# Designing a nanobody against archaeal ribonuclease VapC

The target was ribonuclease VapC, from Archaea.

Target sequence: MRVFLDSNVLLKYLAGMEEARSVVERVERGEWTGYINDVVVSEVVYGYLRLALAAPRHRIRSLVASRREEVGRLLMHDVYPLLSRLQLLPTCVGPEPVIRLAMKYGLLPNDAIIAATCRRHGIGVIATFDDDFRRVPWLKVVP

Starting nanobody, numbered sequentially: EVQLVESGGGVVQPGGSLRLSCVASRIDVSYRTIAWYRQTPGNQRDWLATIYIIGGTYYADSVKGRFTVSRDNAKNTVYLQMNSLRPEDTALYYCRDPRTQYWGQGTLVTVSS

Structure prediction before any mutation:
């Protein structure tokens, strides 16, 4: 089954949450083919740094710079192996589809780009814990 | 090969405190993300808290503000400090590297008057 993986699934998996672990394990054993785009890559990397550094948004820039060796080790050990097992879809969807989906379904920009990516690549299933995607009738939300 | 051993469980009254220990062998906890879980009979294990390699912590809403995870690298141990305990905190408690399939025996916490 072809499934787009939203950032919150991957972040919860990295934290050790069992519900998210079961989603990622289906990809690892070949039951699902997991897809992401560059929005998800960005959100996972940034969100993971916020969790691991236990830092508010306004401090992340300085901490990344001053602790770059630790940040590099963290990302290469914890984040890269997960992302490298997923299929990266091109995020070239254009501004008009993004704005139309955001308006039509009440989605914030990153979610609208995710929905547009799913539509462009014929992916009808999204793994997410975000209820906002339930407003998109052509996307099945799992779990 | 990777082995984490839970200890420190016991019987405590509501409002009380306990500190659980997660002692590692054959690995260095300073290079591992470690998470705490609990399980009641007939239910799945619930995630509680995670401590990341560089010290950040993340908590389930049900325990945030009452539970604190910490690490002592000299003792190769991760701790879960549990305060303001409630009867619903009664469970078997586990620690694990969430990237592995290993589960220890757990340590039982009973909160009763």

All structures and outcomes here came from computation, with no affinity measured.

## CDR2 and the target helix around Ala52

For this binder, threonine in place of Gly56 was predicted to hinder binding. The glycine's backbone had hydrogen-bonded to that of target Ala52, and the variant could not be placed reliably. A branched side chain may have disfavored the shape that bond needed.

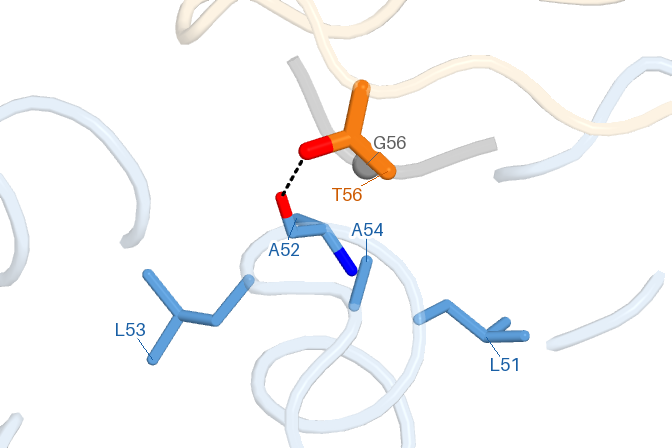
Threonine (orange) in place of Gly56 (gray), with target Leu51, Ala52, Leu53 and Ala54 in blue. Here and below, any dashes link polar atoms that lie close in one sampled model; some don't hold up in repeat predictions, and the text doesn't count them.

The variant with asparagine in place of Tyr52 showed poorer predicted binding. The tyrosine had rested against target Tyr48, Leu51 and Ala52. No dependable pose emerged with asparagine, which was probably too small and polar for that hydrophobic patch.

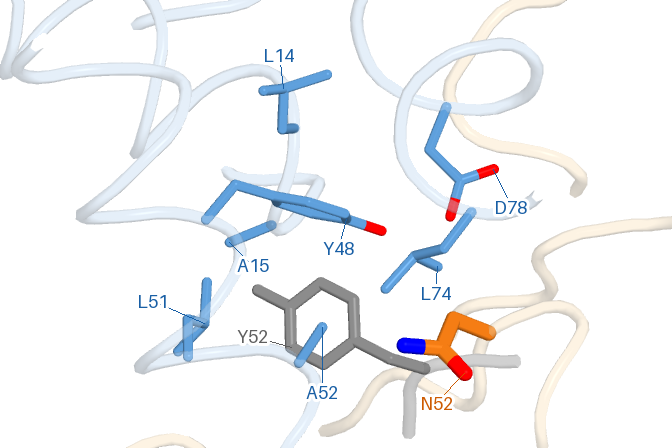
Asparagine in place of Tyr52, with target Tyr48, Leu51 and Ala52.

With methionine in place of Gly55, the binder was modelled to engage the target far less strongly than the running best did. The glycine had only grazed target Ala52, and the variant's position was uncertain. The loop may have needed glycine's flexibility or small size.

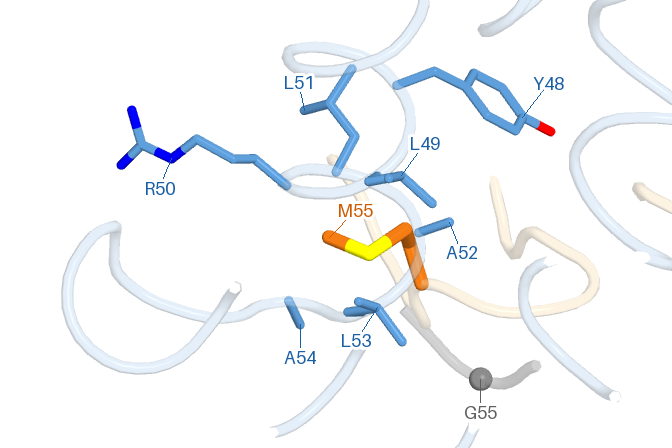
Methionine in place of Gly55, overlaid on the earlier pose, with target Tyr48 through Ala54.

For the variant with tryptophan in place of Thr57, the interface was expected to bind worse. The threonine had lain at the fringe of target Leu51 and Ala54. The variant had no settled pose, and those faint contacts did not explain the loss.

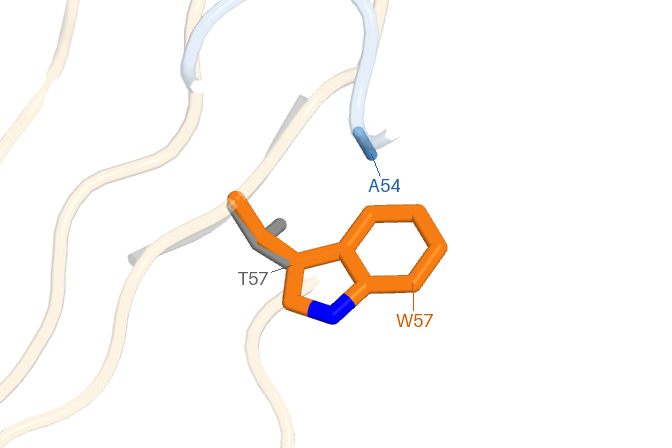
Tryptophan in place of Thr57, with target Ala54.

## Binder position 58 and target Ala15, Met17 and Leu51

With histidine in place of Tyr58, the binder was predicted to hold on about as tightly as the running best. Tyrosine had covered target Ala15, Met17 and Leu51, whereas histidine kept only Leu51, and binder Thr50 stopped packing against Ala15. Those lost contacts apparently mattered little. The starting design remained the running best.

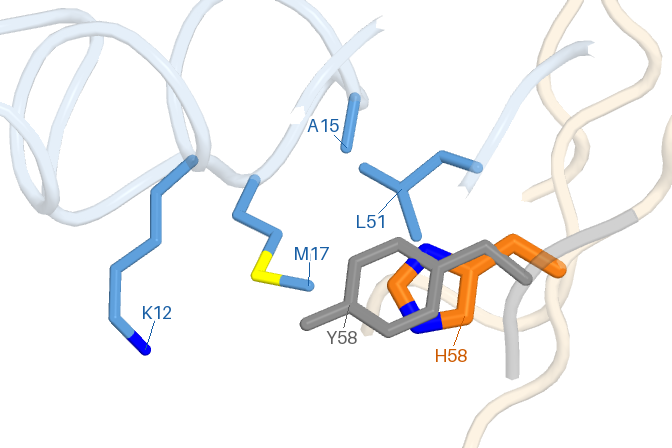
Histidine in place of Tyr58, with target Ala15, Met17 and Leu51.

Leucine in place of Tyr58 helped predicted binding, and this variant became the running best. Leucine only brushed the target residues that tyrosine had covered, and binder Trp47 lost its hydrogen bond to the backbone of target Ala15. An aliphatic side chain may have suited these nonpolar neighbors, but the contacts did not account for the gain.

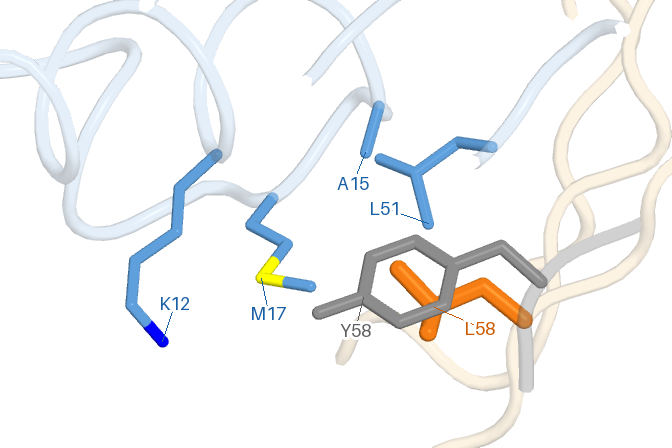
Leucine in place of Tyr58, with target Ala15, Met17 and Leu51.

## The CDR loops across target Ala15, Tyr48 and Asp78

The variant with glycine in place of Ala35 and isoleucine in place of Arg99 showed much poorer computed binding. In CDR1, Ala35 had just reached target Ala15. In CDR3, Arg99 had lain against target Asp78, forming a salt bridge and a hydrogen bond to its backbone. Isoleucine could supply neither bond, but with both changes present and no reliable pose, the cause stayed open.

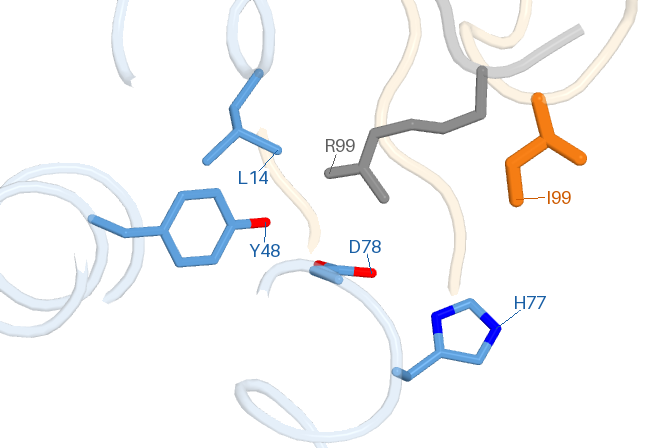
Isoleucine in place of Arg99, overlaid on the earlier pose, with target Tyr48, His77 and Asp78.

With valine in place of Thr50 and glutamine in place of Tyr52, the binder was predicted to engage far less strongly than the running best did. Thr50 had contacted target Ala15 and hydrogen-bonded to its backbone, while Tyr52 had covered target Ala15, Tyr48, Leu51 and Ala52. The variant could not be positioned with confidence. Valine removed a hydroxyl and glutamine brought an amide to a nonpolar patch, so either could have contributed.

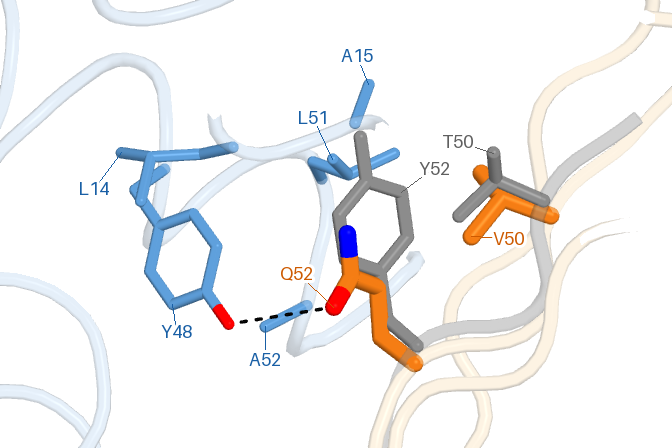
Valine in place of Thr50 and glutamine in place of Tyr52, with target Ala15, Tyr48, Leu51 and Ala52.

For the variant with glutamine in place of Pro98, the modelled interface bound far worse. The proline had sat against target Gly16, with its backbone hydrogen-bonded to target Arg21. Glutamine left the pose unresolved, perhaps because this spot favored a nonpolar side chain.

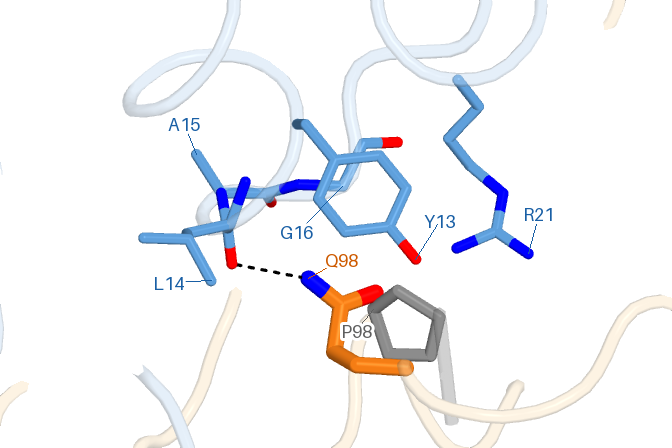
Glutamine in place of Pro98, with target Ala15, Gly16 and Arg21.

With glycine in place of Tyr52, the binder was expected to hold on far more loosely than the running best. No trustworthy pose was found. Removing the side chain presumably left the patch of target Ala15, Tyr48, Leu51 and Ala52 unfilled.

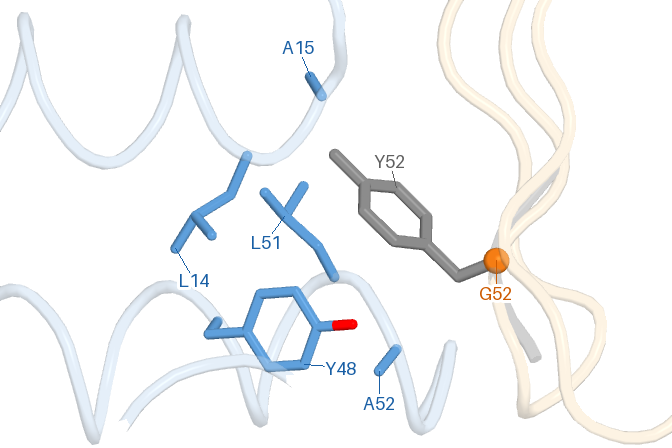
Glycine in place of Tyr52, overlaid on the earlier pose, with target Ala15, Tyr48, Leu51 and Ala52.

Together, phenylalanine in place of Tyr52 and leucine in place of Pro98 helped predicted binding, and both were carried forward. Phenylalanine kept the tyrosine's contacts without its hydroxyl. Leucine lay against target Ala15 as well as Gly16, though the backbone bond to target Arg21 was gone.

Elsewhere, binder Thr33 gained a hydrogen bond to target Asp78, Trp47 regained its bond to target Ala15, and Leu58 settled against target Leu51. Binder Arg96 lost its salt bridge to target Glu18, and Arg99 lost both bonds to target Asp78. Better nonpolar packing and the new hydrogen bonds may have outweighed these losses, but neither change could be credited alone.

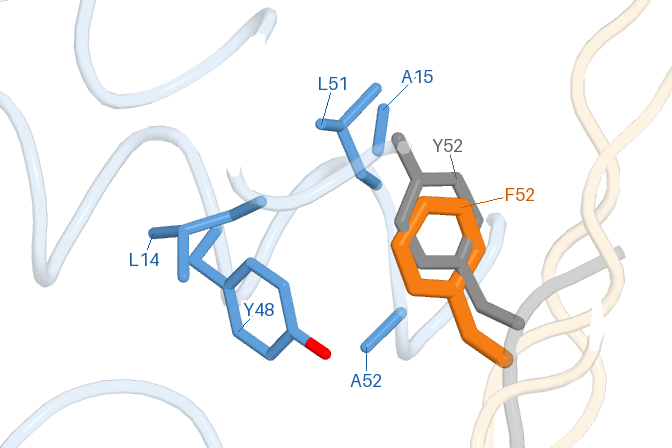
Phenylalanine in place of Tyr52, with target Ala15, Tyr48, Leu51 and Ala52.

## Binder side chains facing the target backbone

The variant with isoleucine in place of both Thr50 and Gly55 showed much poorer predicted binding and no clear pose. Thr50 had hydrogen-bonded to the backbone of target Ala15, and Gly55 had skimmed target Ala52 and Ala54. The missing hydroxyl, added bulk in the loop, or both could have been responsible.

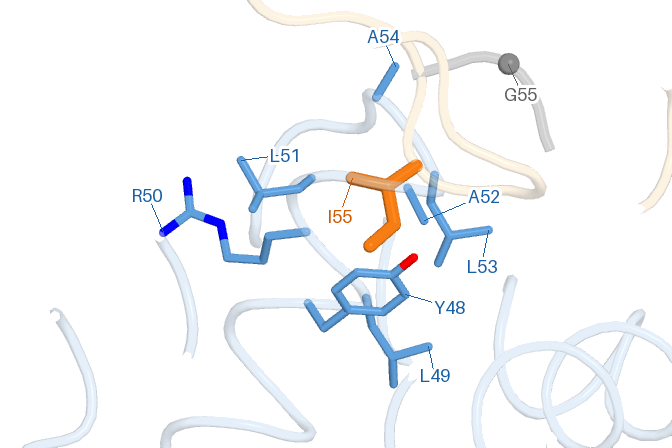
Isoleucine in place of Gly55, overlaid on the earlier pose, with target Tyr48 through Ala54.

With tryptophan in place of Ala35, the binder was computed to engage less strongly than the running best did. Alanine had hardly met target Ala15, while tryptophan pressed against target Leu14, Ala15 and Gly16 and hydrogen-bonded to the backbone of Leu14 and Ala15. However, binder Leu98 shifted from target Ala15 and Gly16 to Leu14 and Asp78. Binder Ile54 left target Leu74, and binder Tyr31 met target Arg73. The large ring seemed to win its contacts by displacing its neighbors.

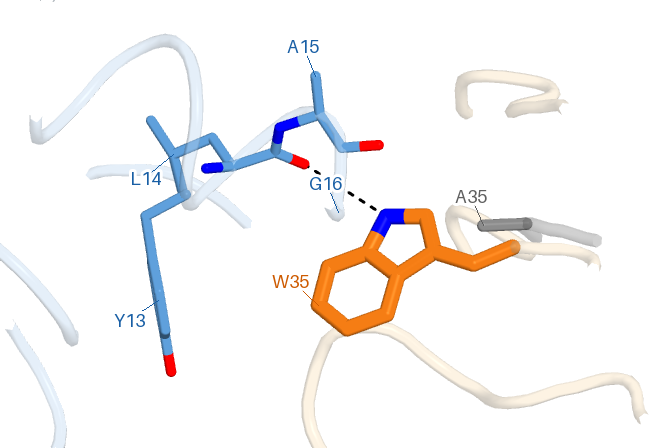
Tryptophan in place of Ala35, with target Leu14, Ala15 and Gly16.

For the variant with leucine in place of Gly55, the interface was predicted to bind worse. Like glycine, leucine made only glancing contact with target Ala52 and Ala54, although binder Arg99 recovered its salt bridge to target Asp78. The extra bulk added no packing and may have strained the loop.

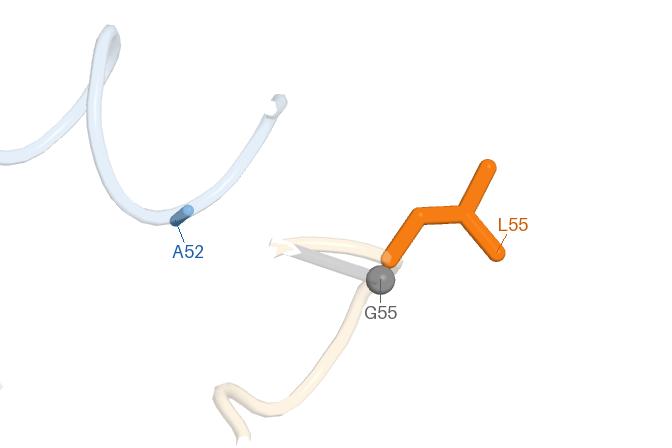
Leucine in place of Gly55, with target Ala52.

With serine in place of Gly55, the modelled binder held on about as tightly as the running best, and glycine was retained. Serine went beyond glycine's light contact, forming a backbone-to-backbone hydrogen bond with target Ala52 and another bond to the backbone of target Leu53. Meanwhile, binder Ile54 lost touch with target Leu74. This tolerance suggested that the position needed a small residue, though not necessarily glycine.

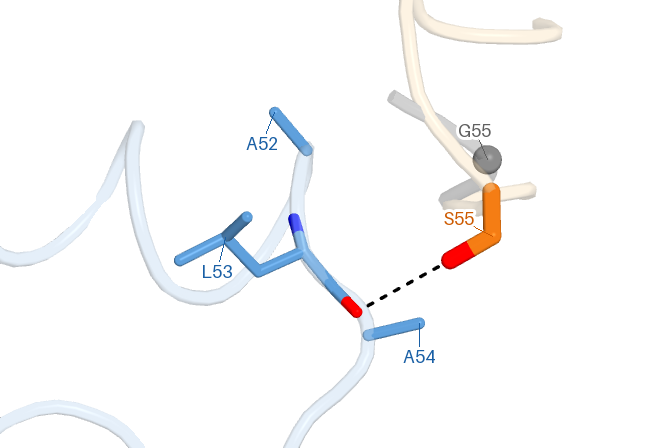
Serine in place of Gly55, with target Ala52, Leu53 and Ala54.

## The Tyr48 patch and the charged residues around it

Isoleucine in place of Phe52 was predicted to help binding, and this variant became the running best. Isoleucine kept the contacts with target Tyr48, Leu51 and Ala52 but gave up Ala15. Binder Ile53 came to rest against target Asp78, and the backbone of binder Ile54 gained a hydrogen bond to target Arg67. A more compact hydrophobic side chain may have let CDR2 seat more closely.

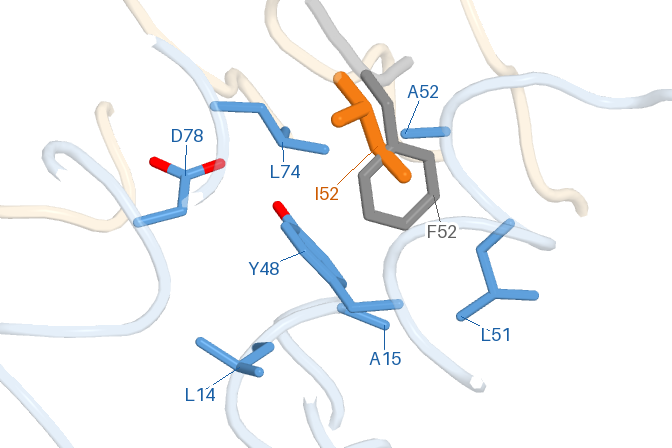
Isoleucine in place of Phe52, with target Ala15, Tyr48, Leu51, Ala52 and Asp78.

The variant with aspartate in place of Arg96 and glutamate in place of Gln101 showed far poorer predicted binding, with no reliable pose. Arg96 had sat near the like charge of target Arg21, to which Gln101 had hydrogen-bonded. Acidic residues could complement that arginine, but nearby target Glu18, Glu25 and Glu28 may have repelled them. The effects of the two changes could not be separated.

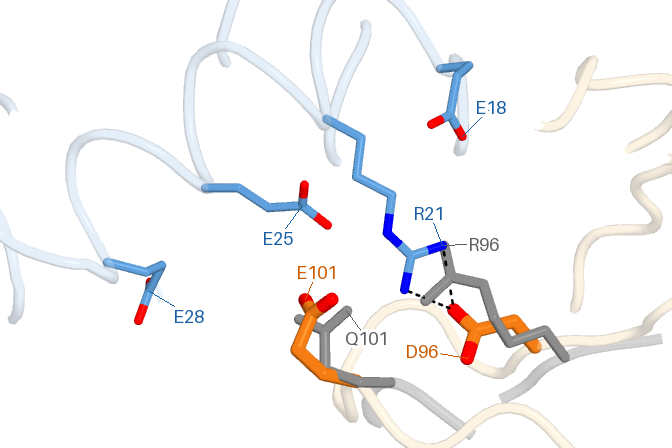
Aspartate in place of Arg96 and glutamate in place of Gln101, with target Glu18, Arg21, Glu25 and Glu28.

With proline in place of Thr33, the binder was expected to engage far less strongly than the running best did. Threonine had hydrogen-bonded to target Asp78, and the variant's placement was uncertain. Proline could not donate that bond and may also have distorted CDR1.

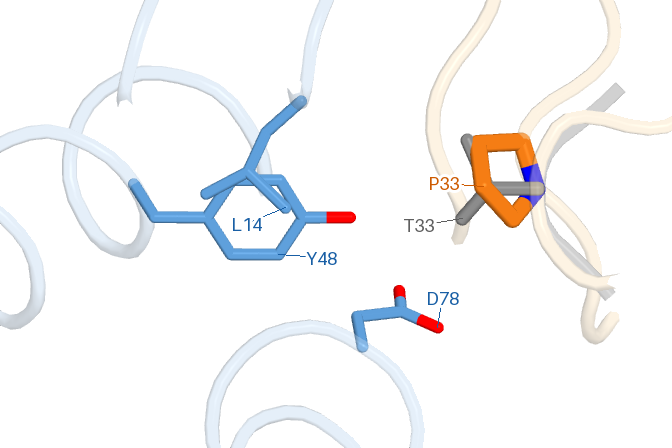
Proline in place of Thr33, with target Leu14, Tyr48 and Asp78.

## What the predictions favored against VapC

The best design overall carried isoleucine in place of Tyr52, leucine in place of Tyr58 and leucine in place of Pro98. It had a confidently modelled interface and was predicted to bind far better than the start.

Final sequence: EVQLVESGGGVVQPGGSLRLSCVASRIDVSYRTIAWYRQTPGNQRDWLATIIIIGGTLYADSVKGRFTVSRDNAKNTVYLQMNSLRPEDTALYYCRDLRTQYWGQGTLVTVSS

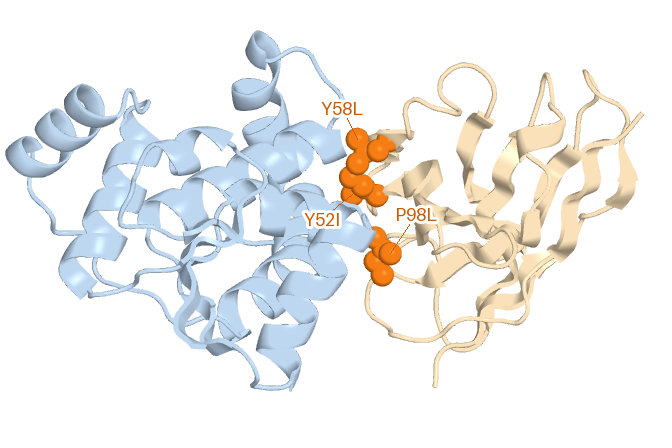
The final complex, with the target pale blue, the binder pale orange and the side chains that differ from the start as orange spheres.

The predictions favored medium-sized hydrophobic side chains over the target's nonpolar surface. Binder Ile52 covered target Tyr48, Leu51 and Ala52, and binder Leu58 met target Ala15 and Leu51. Binder Leu98, introduced only alongside another change, lay on target Ala15 and Gly16. Binder Ile53 and Ile54, never varied, extended the packing to target Leu74 and its surroundings.

Hydrogen bonds appeared to anchor this packing. Binder Tyr37, Trp47 and Thr50 bonded to the target backbone at Gly16 or Ala15, and binder Gly56 to that at Ala52. Binder Thr33 bonded to target Asp78, and binder Gln101 to target Arg21. The starting salt bridges were absent from the final design.

The predictions favored keeping glycine at binder position 56, glycine or serine at 55, and a small residue at 35. They argued against asparagine or glycine at 52, glutamine at 98, tryptophan at 57 and proline at 33. Variants lacking the Thr50 hydroxyl also fared badly, though always with a second change, as did the acidic pair at 96 and 101.